# Reading a nanobody interface on a bacterial FAS1 domain-containing protein

The target is a FAS1 domain-containing protein from Bacteria.

Target sequence: MKNLILTSALLLSGSAFAGGGSMVPSGNTIASIVANDPNFSTLLAAVQAAGLVDTLNSAGPFTVFAPTNAAFAKIPEADLNALLNDPAQLKALLLYHVVPGRVTAAQVTKLTSAKTVNGANINVSTSGGMVMINDATVTKADVRASNGVIHVIDTVLMP

Starting nanobody, numbered sequentially like the target: QVQLVESGGGLVQAGGSLRLSCAASGFTFSNGIMAWYRQAPGKEREWVAAIVLGLDFTRYADSVKGRFTISRDNAKNTVYLQMNSLKPEDTAVYYCNVYYSTGYGPGEDYWGQGTQVTVSA

Co-folded model of the target and the binder:
């Protein structure tokens, strides 16, 4: 269920096109979308621990492959806790989920790989009509943000 | 159009240092990933180091960690590679690269012409 009325009414007739934070008062950055969706509470905590909130509020544009809480739950608790207590490793992991540019699902399907902000590549494939990023499935695509686009994934990407 | 110009290569004895420069133009310097790659004779081009423009984030290949430092000067639109404790195995043509998106669609790689680094025993 998406609140299209709130995002599309930002200047009486405009579409939901705006940035977040103090730079664009009526928009939603990637950081804001992650912060306001309870399905991303673990991702938000990780982003905060790695010091990446300002990055995900910045102008970009970025494409973010955003794992849900269910995706994080696939990681054994001890391993997740170790990761959350190592900010440098956590930052590197989270930047592996970020690709420069606004890359729509249609454009993603034309790729076999993409370079992430981490510097390492992700692999793109199709399985059973679903877009796969490494071994993760894109479950919801083309979530628009003011500074990019979010594709929701069911598995945390590991370099 | 994106242009990358490398400089600072040369001949140096093992244990010495060199600083490579990559002057960039034709894109917004605050957006993109700049990197150094190298290619030794008879080998494939390999990644050496990267810096994410607009973030304080750098990465290094294992073979150069602790010896090489990548940095930037945004005012000059220039990326540097400080190479210390050089080894004969570091001998290669060094290429500057940027992975850059104009905002729509995926990024693309752009390459400089390369600068020769030769490390004598």

The structures and binding outcomes described here are all computed, not measured, so treat them as predictions rather than laboratory results.

## 1. S101D in CDR3

Q: In the starting design, S101 sits in the binder's CDR3 and makes only slight contact with the target's P100 and G101. The edit S101D replaces this small, neutral side chain with a larger, negatively charged one. How does binding respond?

A: The edit is predicted to diminish binding greatly, so the starting design remains the running best. The model gives no dependable placement for D101, so contacts cannot explain the drop. One possibility is that a charged group is poorly suited to a spot beside a proline and a glycine.

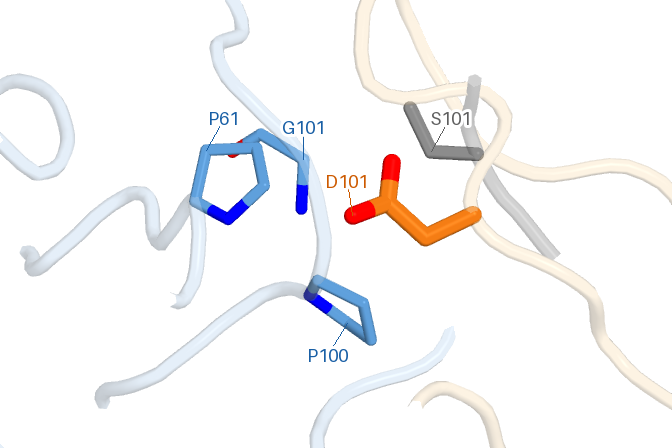
Close-up of S101D, with the old side chain in gray, the new one in orange and the target's P61, P100 and G101 in blue. Throughout, dashed lines are the polar contacts of just the one model drawn; the text follows the consensus of the predictions, so the two can differ.

## 2. Y99F and D109N in CDR3

Q: Two CDR3 edits come together. Y99 packs against the target's P100 and K115, and D109 forms a salt bridge with K115. Y99F removes a hydroxyl group, while D109N removes a negative charge. What happens to binding?

A: This variant is less likely to bind, by the model, and the running best does not change. Neither new side chain is placed reliably. Losing the charge that pairs with the target's lysine may contribute, but the two edits were made together and the blame cannot be divided between them.

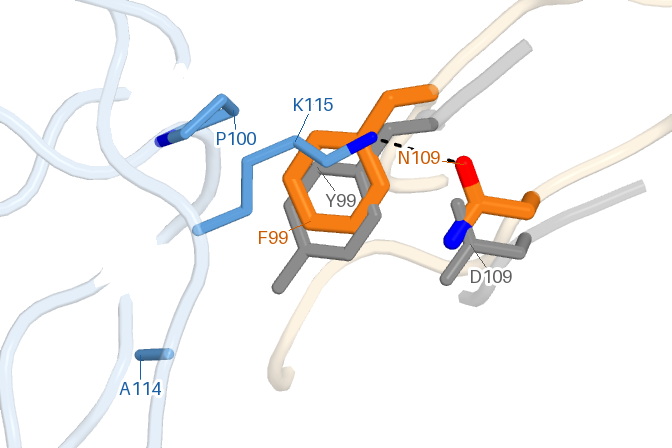
Close-up of Y99F and D109N, with the target's P100, A114 and K115 drawn.

## 3. Y104W in CDR3

Q: Y104 lies lightly against the target's R102, in a loop, and Q107, in a helix. Y104W exchanges one aromatic side chain for a bulkier one. Does the extra surface help?

A: No: the edit is predicted to diminish binding, and the starting design is still the running best. W104 has no trustworthy modelled position, so its contacts are unknown. Its greater bulk may fit less well here, though that is only an inference.

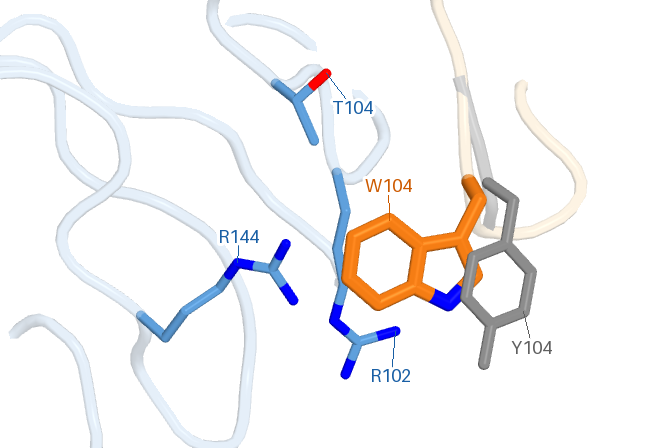
Close-up of Y104W, with the target's R102, T104 and R144 drawn.

## 4. G54F in CDR2

Q: G54 has no side chain to offer and makes no lasting contact with the target. G54F puts a large aromatic ring at this CDR2 position. What is the effect?

A: The edit is predicted to boost binding by a wide margin, and G54F is carried forward in the new running best. F54 now packs on the target's F62, in a strand, and V117, in a loop. A likely reason is that the ring covers hydrophobic surface that glycine left untouched.

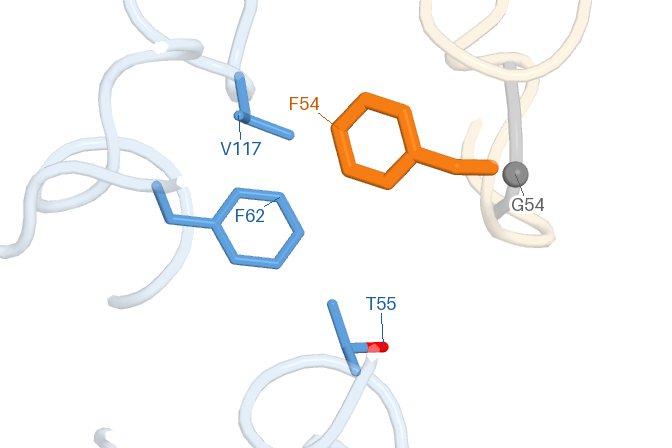
Close-up of G54F, with the target's T55, F62 and V117 drawn.

## 5. P106F in CDR3

Q: In the running best, P106 packs on the target's V103 and L111, both in loops. P106F brings in a larger, aromatic side chain at the same hydrophobic patch. Is the trade worthwhile?

A: By the model, this variant is less likely to bind, and P106 stays. Yet F106 reaches more of the target, packing on V99, V103, V108, L111 and A114. The contacts therefore do not explain the result; they show only that wider hydrophobic contact does not guarantee a better prediction.

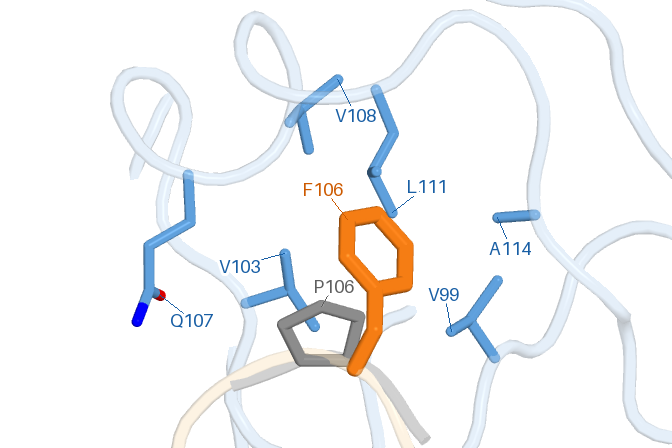
Close-up of P106F, with the target's V99, V103, Q107, V108, L111 and A114 drawn.

## 6. L55V in CDR2

Q: L55 packs on two helical residues of the target, T55 and L95. L55V keeps a hydrophobic side chain but shortens it. Which way does the prediction move?

A: It moves up: the edit is predicted to boost binding, and V55 joins F54 in the running best. V55 keeps its packing on L95 but loses T55. Elsewhere, the binder's I33 no longer packs on P100, nor R59 on N118. Nothing in these contacts accounts for the gain, so its cause stays open.

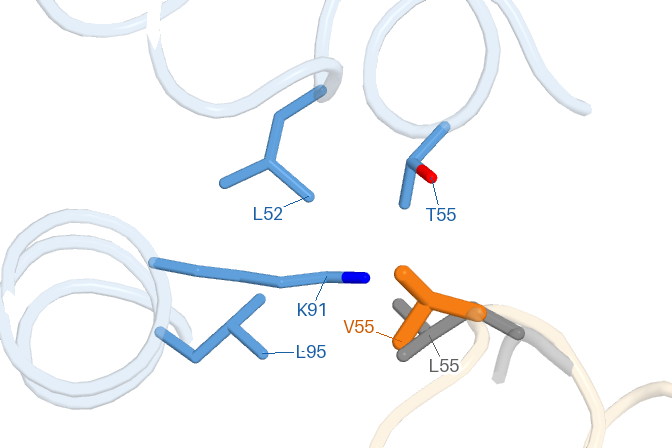
Close-up of L55V, with the target's L52, T55, K91 and L95 drawn.

## 7. F57S in CDR2

Q: F57 packs on the target's A92 and L95, in a helix, and on N118, in a loop. F57S replaces the aromatic ring with a small polar group. How much does that matter?

A: A great deal: the variant is far less likely to bind, by the model, and F57 is kept. S57 makes no lasting contact with the target. I33 also loses V117, and D56 loses its backbone hydrogen bond to K91. Serine is probably too small and polar to replace the ring's hydrophobic packing.

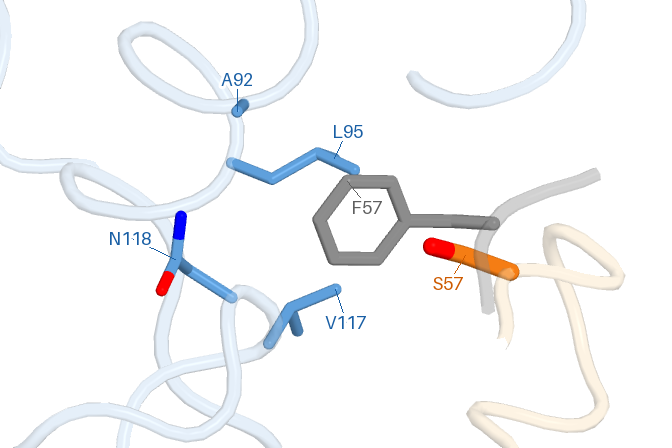
Close-up of F57S, with the target's A92, L95, V117 and N118 drawn.

## 8. D56G in CDR2

Q: D56 uses its backbone, not its acidic side chain, to hydrogen-bond to the target's K91. D56G removes the side chain but leaves a backbone in place. Can glycine do the same job?

A: Apparently not. Binding is predicted to fall sharply, and the running best keeps D56. G56 has no steady contact with the target. F57 gains K91 but loses N118, while V55 loses L95 and P106 loses V103. Glycine's flexibility may make this stretch of CDR2 harder to hold in place.

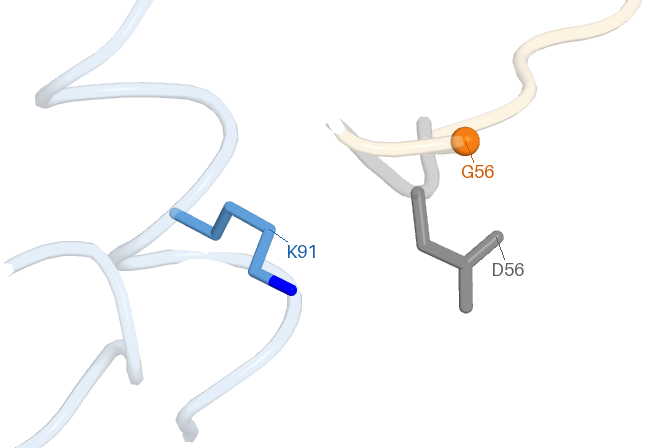
Close-up of D56G, with the target's K91 drawn.

## 9. Y99H and S101L in CDR3

Q: Y99 packs on the target's P100 and K115, while S101 has a light touch on P100 and G101. Y99H swaps the phenol for a smaller, more polar ring, and S101L swaps a small polar residue for a larger hydrophobic one. What does the pair do?

A: Together they are predicted to diminish binding greatly, so neither is carried forward. The model places neither H99 nor L101 with confidence, which leaves no contacts to reason from. The result counts against the combination without showing which edit is responsible.

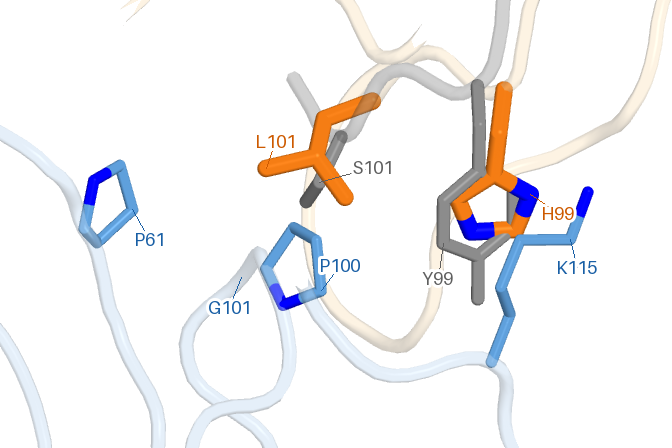
Close-up of Y99H and S101L, with the target's P61, P100, G101 and K115 drawn.

## 10. V52W in CDR2

Q: V52 packs on the target's V117. V52W places a much larger aromatic side chain at this point. Does it strengthen the contact?

A: Locally it seems to, since W52 packs on V117 and N118 and its side chain hydrogen-bonds to the backbone of V117. Even so, the variant is far less likely to bind, by the model, and V52 remains. F57 gains K91 but loses N118, V55 loses L95, and R59 loses its hydrogen bond to N118's backbone. The tryptophan's bulk probably disturbs its neighbors.

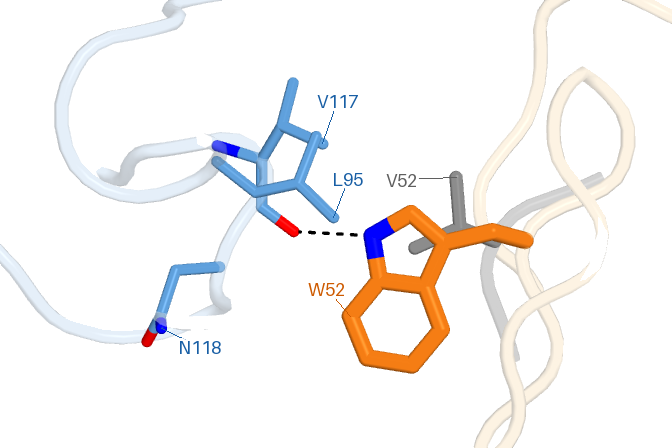
Close-up of V52W, with the target's L95, V117 and N118 drawn.

## 11. F54R in CDR2

Q: In the running best, F54 packs on the target's F62 and V117. F54R replaces the ring with a long, positively charged side chain. What follows?

A: A large predicted loss of binding follows, and F54 stays. R54 still packs on F62, and its side chain hydrogen-bonds to the backbone of G60, but contact with V117 disappears. R59 gains N118, while V55 loses L95 and Y104 loses R102. A charged side chain is likely a poor match for this largely hydrophobic patch.

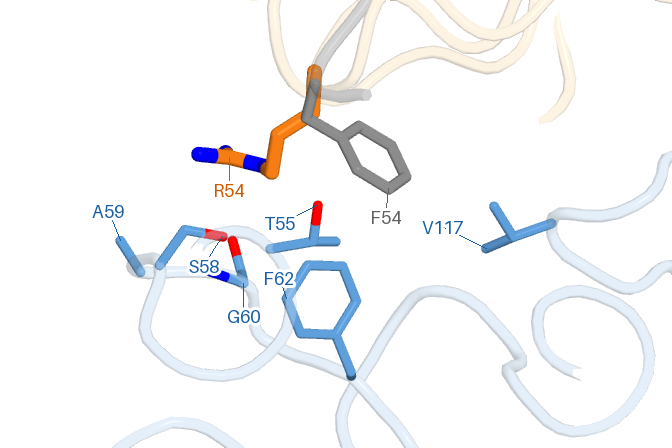
Close-up of F54R, with the target's T55, S58, A59, G60, F62 and V117 drawn.

## 12. G32A and I33R in CDR1

Q: G32 makes no lasting contact with the target, and I33 packs on V117. G32A adds a methyl group, while I33R replaces a hydrophobic side chain with a positively charged one. How does this CDR1 pair fare?

A: The pair is predicted to boost binding, and both edits enter the running best. A32 still makes no steady contact. R33 packs on G119 but lies near K115, a like charge that should not help. Nearby, S30 gains packing on G60, and N31's side chain gains a hydrogen bond to P61's backbone. These new CDR1 contacts may outweigh losses elsewhere, but the two edits' shares are unknown.

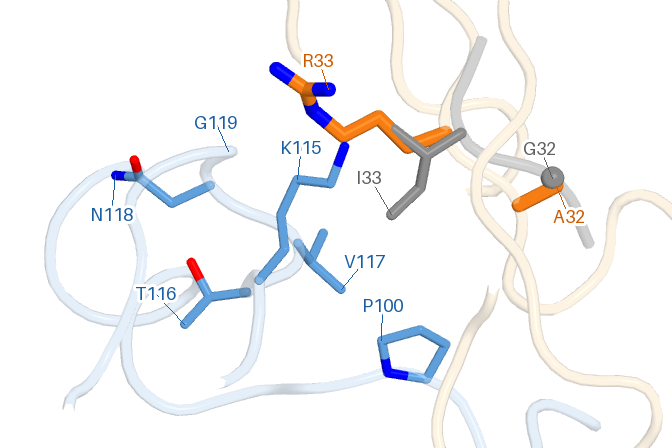
Close-up of G32A and I33R, with the target's P100, K115, T116, V117, N118 and G119 drawn.

## 13. S30R in CDR1

Q: S30 packs on the target's G60, and its side chain hydrogen-bonds to that glycine's backbone. S30R substitutes a long, charged side chain. Does the added reach pay off?

A: The model predicts much weaker binding, so S30 is retained. R30 has no steady contact with the target, and N31 loses its contacts with G60, P61 and F62. P106 regains V103. Arginine's size probably suits this close contact less well than serine's.

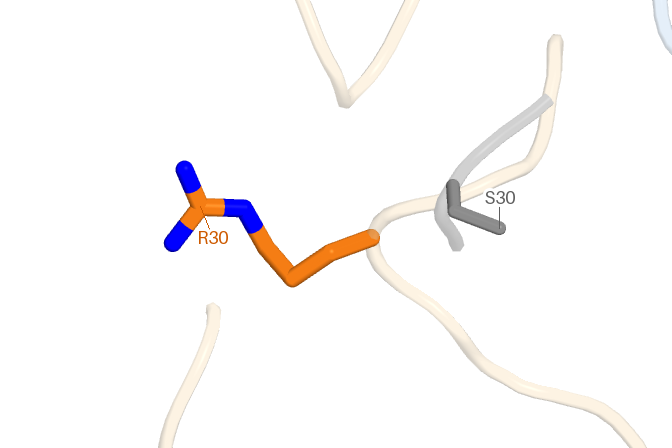
Close-up of S30R, with the old binder laid onto the new pose and no target residue close enough to be drawn.

## 14. F54L in CDR2 and P106D in CDR3

Q: F54 packs on the target's T55, F62 and V117, while P106 makes slight contact with P100, V103 and L111. F54L trades an aromatic side chain for a smaller hydrophobic one, and P106D introduces a negative charge. What is their joint effect?

A: Jointly, they make the variant far less likely to bind, by the model, and neither is kept. Neither replacement has a dependable modelled position. A charge near V103 and L111 is plausibly unfavorable, but this test cannot separate that from the loss of the ring.

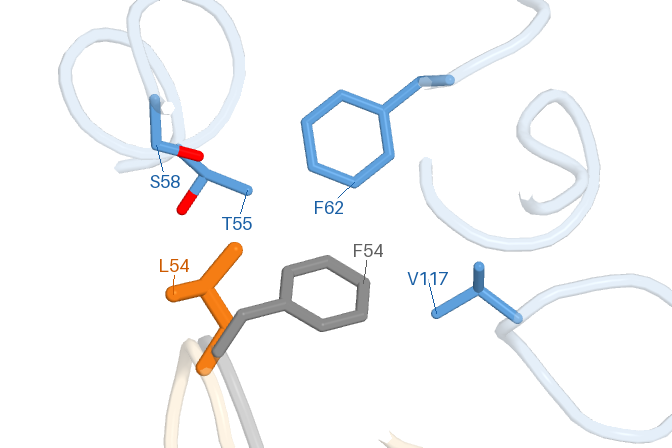
Close-up of F54L, with the variant laid onto the earlier design's pose and the target's T55, S58, F62 and V117 drawn.

## 15. V52L in CDR2

Q: V52 packs on the target's V117. V52L keeps the side chain hydrophobic and makes it slightly larger. Does binding shift?

A: Hardly: predicted binding is about the same, and the running best keeps V52. L52 packs on L95 as well as V117, while F57 loses N118. That gain and loss may roughly cancel.

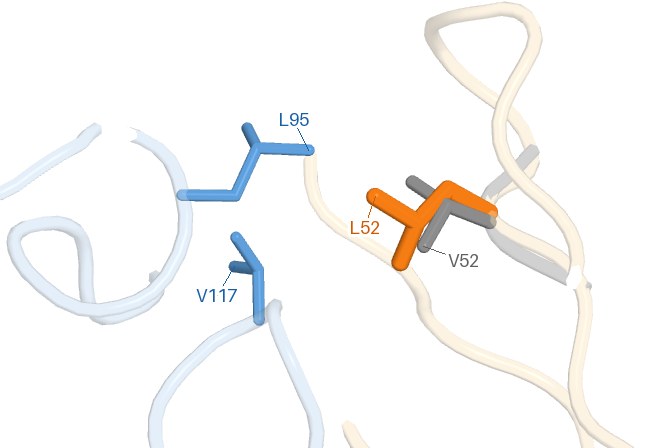
Close-up of V52L, with the target's L95 and V117 drawn.

## 16. Y99H in CDR3

Q: Y99 packs on the target's P100 and K115, and its side chain hydrogen-bonds to K115's backbone. Y99H, now on its own, keeps an aromatic ring but removes the phenol. Is the ring enough?

A: It is not, by the model: binding is predicted to drop sharply, and Y99 stays. H99 still packs on P100 and K115, but the hydrogen bond is gone. S30 also loses its packing on G60, though P106 gains V103. The missing hydrogen bond is a likely contributor.

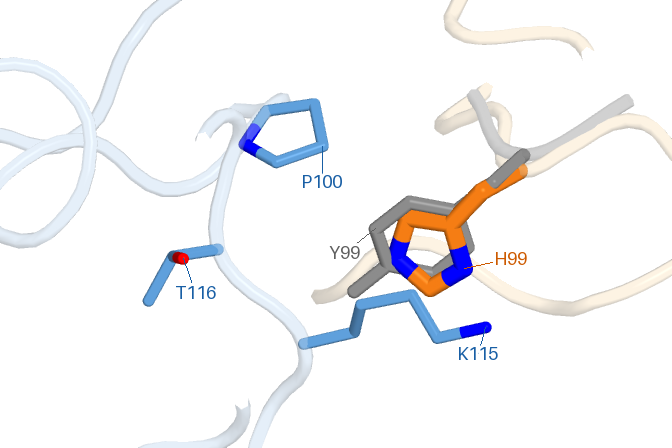
Close-up of Y99H, with the target's P100, K115 and T116 drawn.

## 17. R33Y in CDR1

Q: R33 packs on the target's G119 and lies close to the like-charged K115. R33Y removes the positive charge and supplies an aromatic ring. What does the model make of it?

A: It predicts far weaker binding, and R33 remains. Y33 packs on V117, R59 regains its hydrogen bond to N118's backbone, and P106 gains V103. However, S30 loses both its contacts with G60, and N31 loses its packing there. Those CDR1 losses may outweigh the relief of like charges.

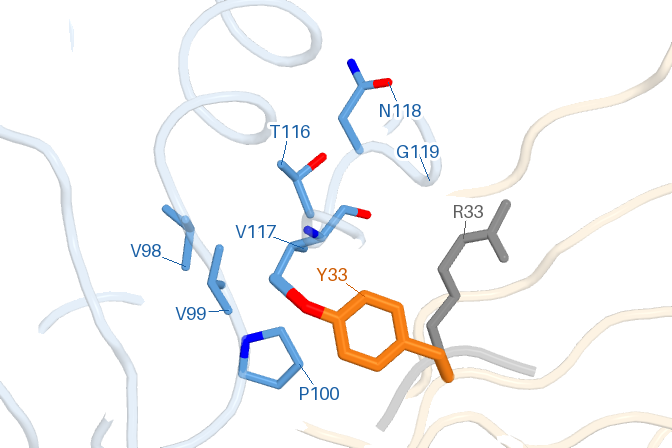
Close-up of R33Y, with the target's V98, V99, P100, T116, V117, N118 and G119 drawn.

## The final design

The overall best is the running best that carries G32A, I33R, G54F and L55V. It is predicted to bind far better than the starting design.

Final nanobody: QVQLVESGGGLVQAGGSLRLSCAASGFTFSNARMAWYRQAPGKEREWVAAIVLFVDFTRYADSVKGRFTISRDNAKNTVYLQMNSLKPEDTAVYYCNVYYSTGYGPGEDYWGQGTQVTVSA

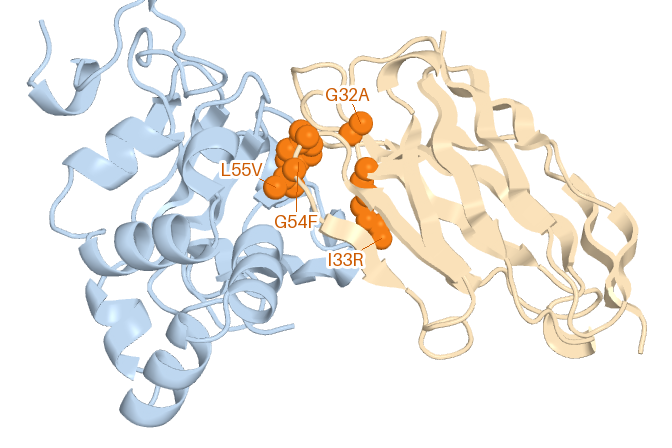
The whole final complex, with the target in pale blue, the binder in pale orange and the side chains that differ from the start as orange spheres.

## What this target favors in a binder

The predictions favor a hydrophobic CDR2. Position 54 wants phenylalanine against the target's T55, F62 and V117; glycine and arginine fare much worse, while leucine was tried only alongside P106D. Position 57 needs its aromatic ring over the helix bearing K91, A92 and L95, not serine. Position 52 accepts valine or leucine but not tryptophan, and 55 favors valine over leucine. D56 should stay, since glycine loses the backbone hydrogen bond to K91.

In CDR1, the predictions favor small, polar S30 near G60, not arginine. R33 outperforms tyrosine, but its advantage over isoleucine was seen only together with G32A.

In CDR3, keep Y99 for its packing and its hydrogen bond to K115's backbone. D109 offers a salt bridge to K115, though its loss was tested only together with Y99F. S101 is better than aspartate, Y104 better than tryptophan, and P106 better than phenylalanine. G103 and G105 pair with R102 through backbone hydrogen bonds and were never varied. Above all, avoid judging an edit by its own new contacts: bulk or charge that gains a contact can still cost the neighbors theirs.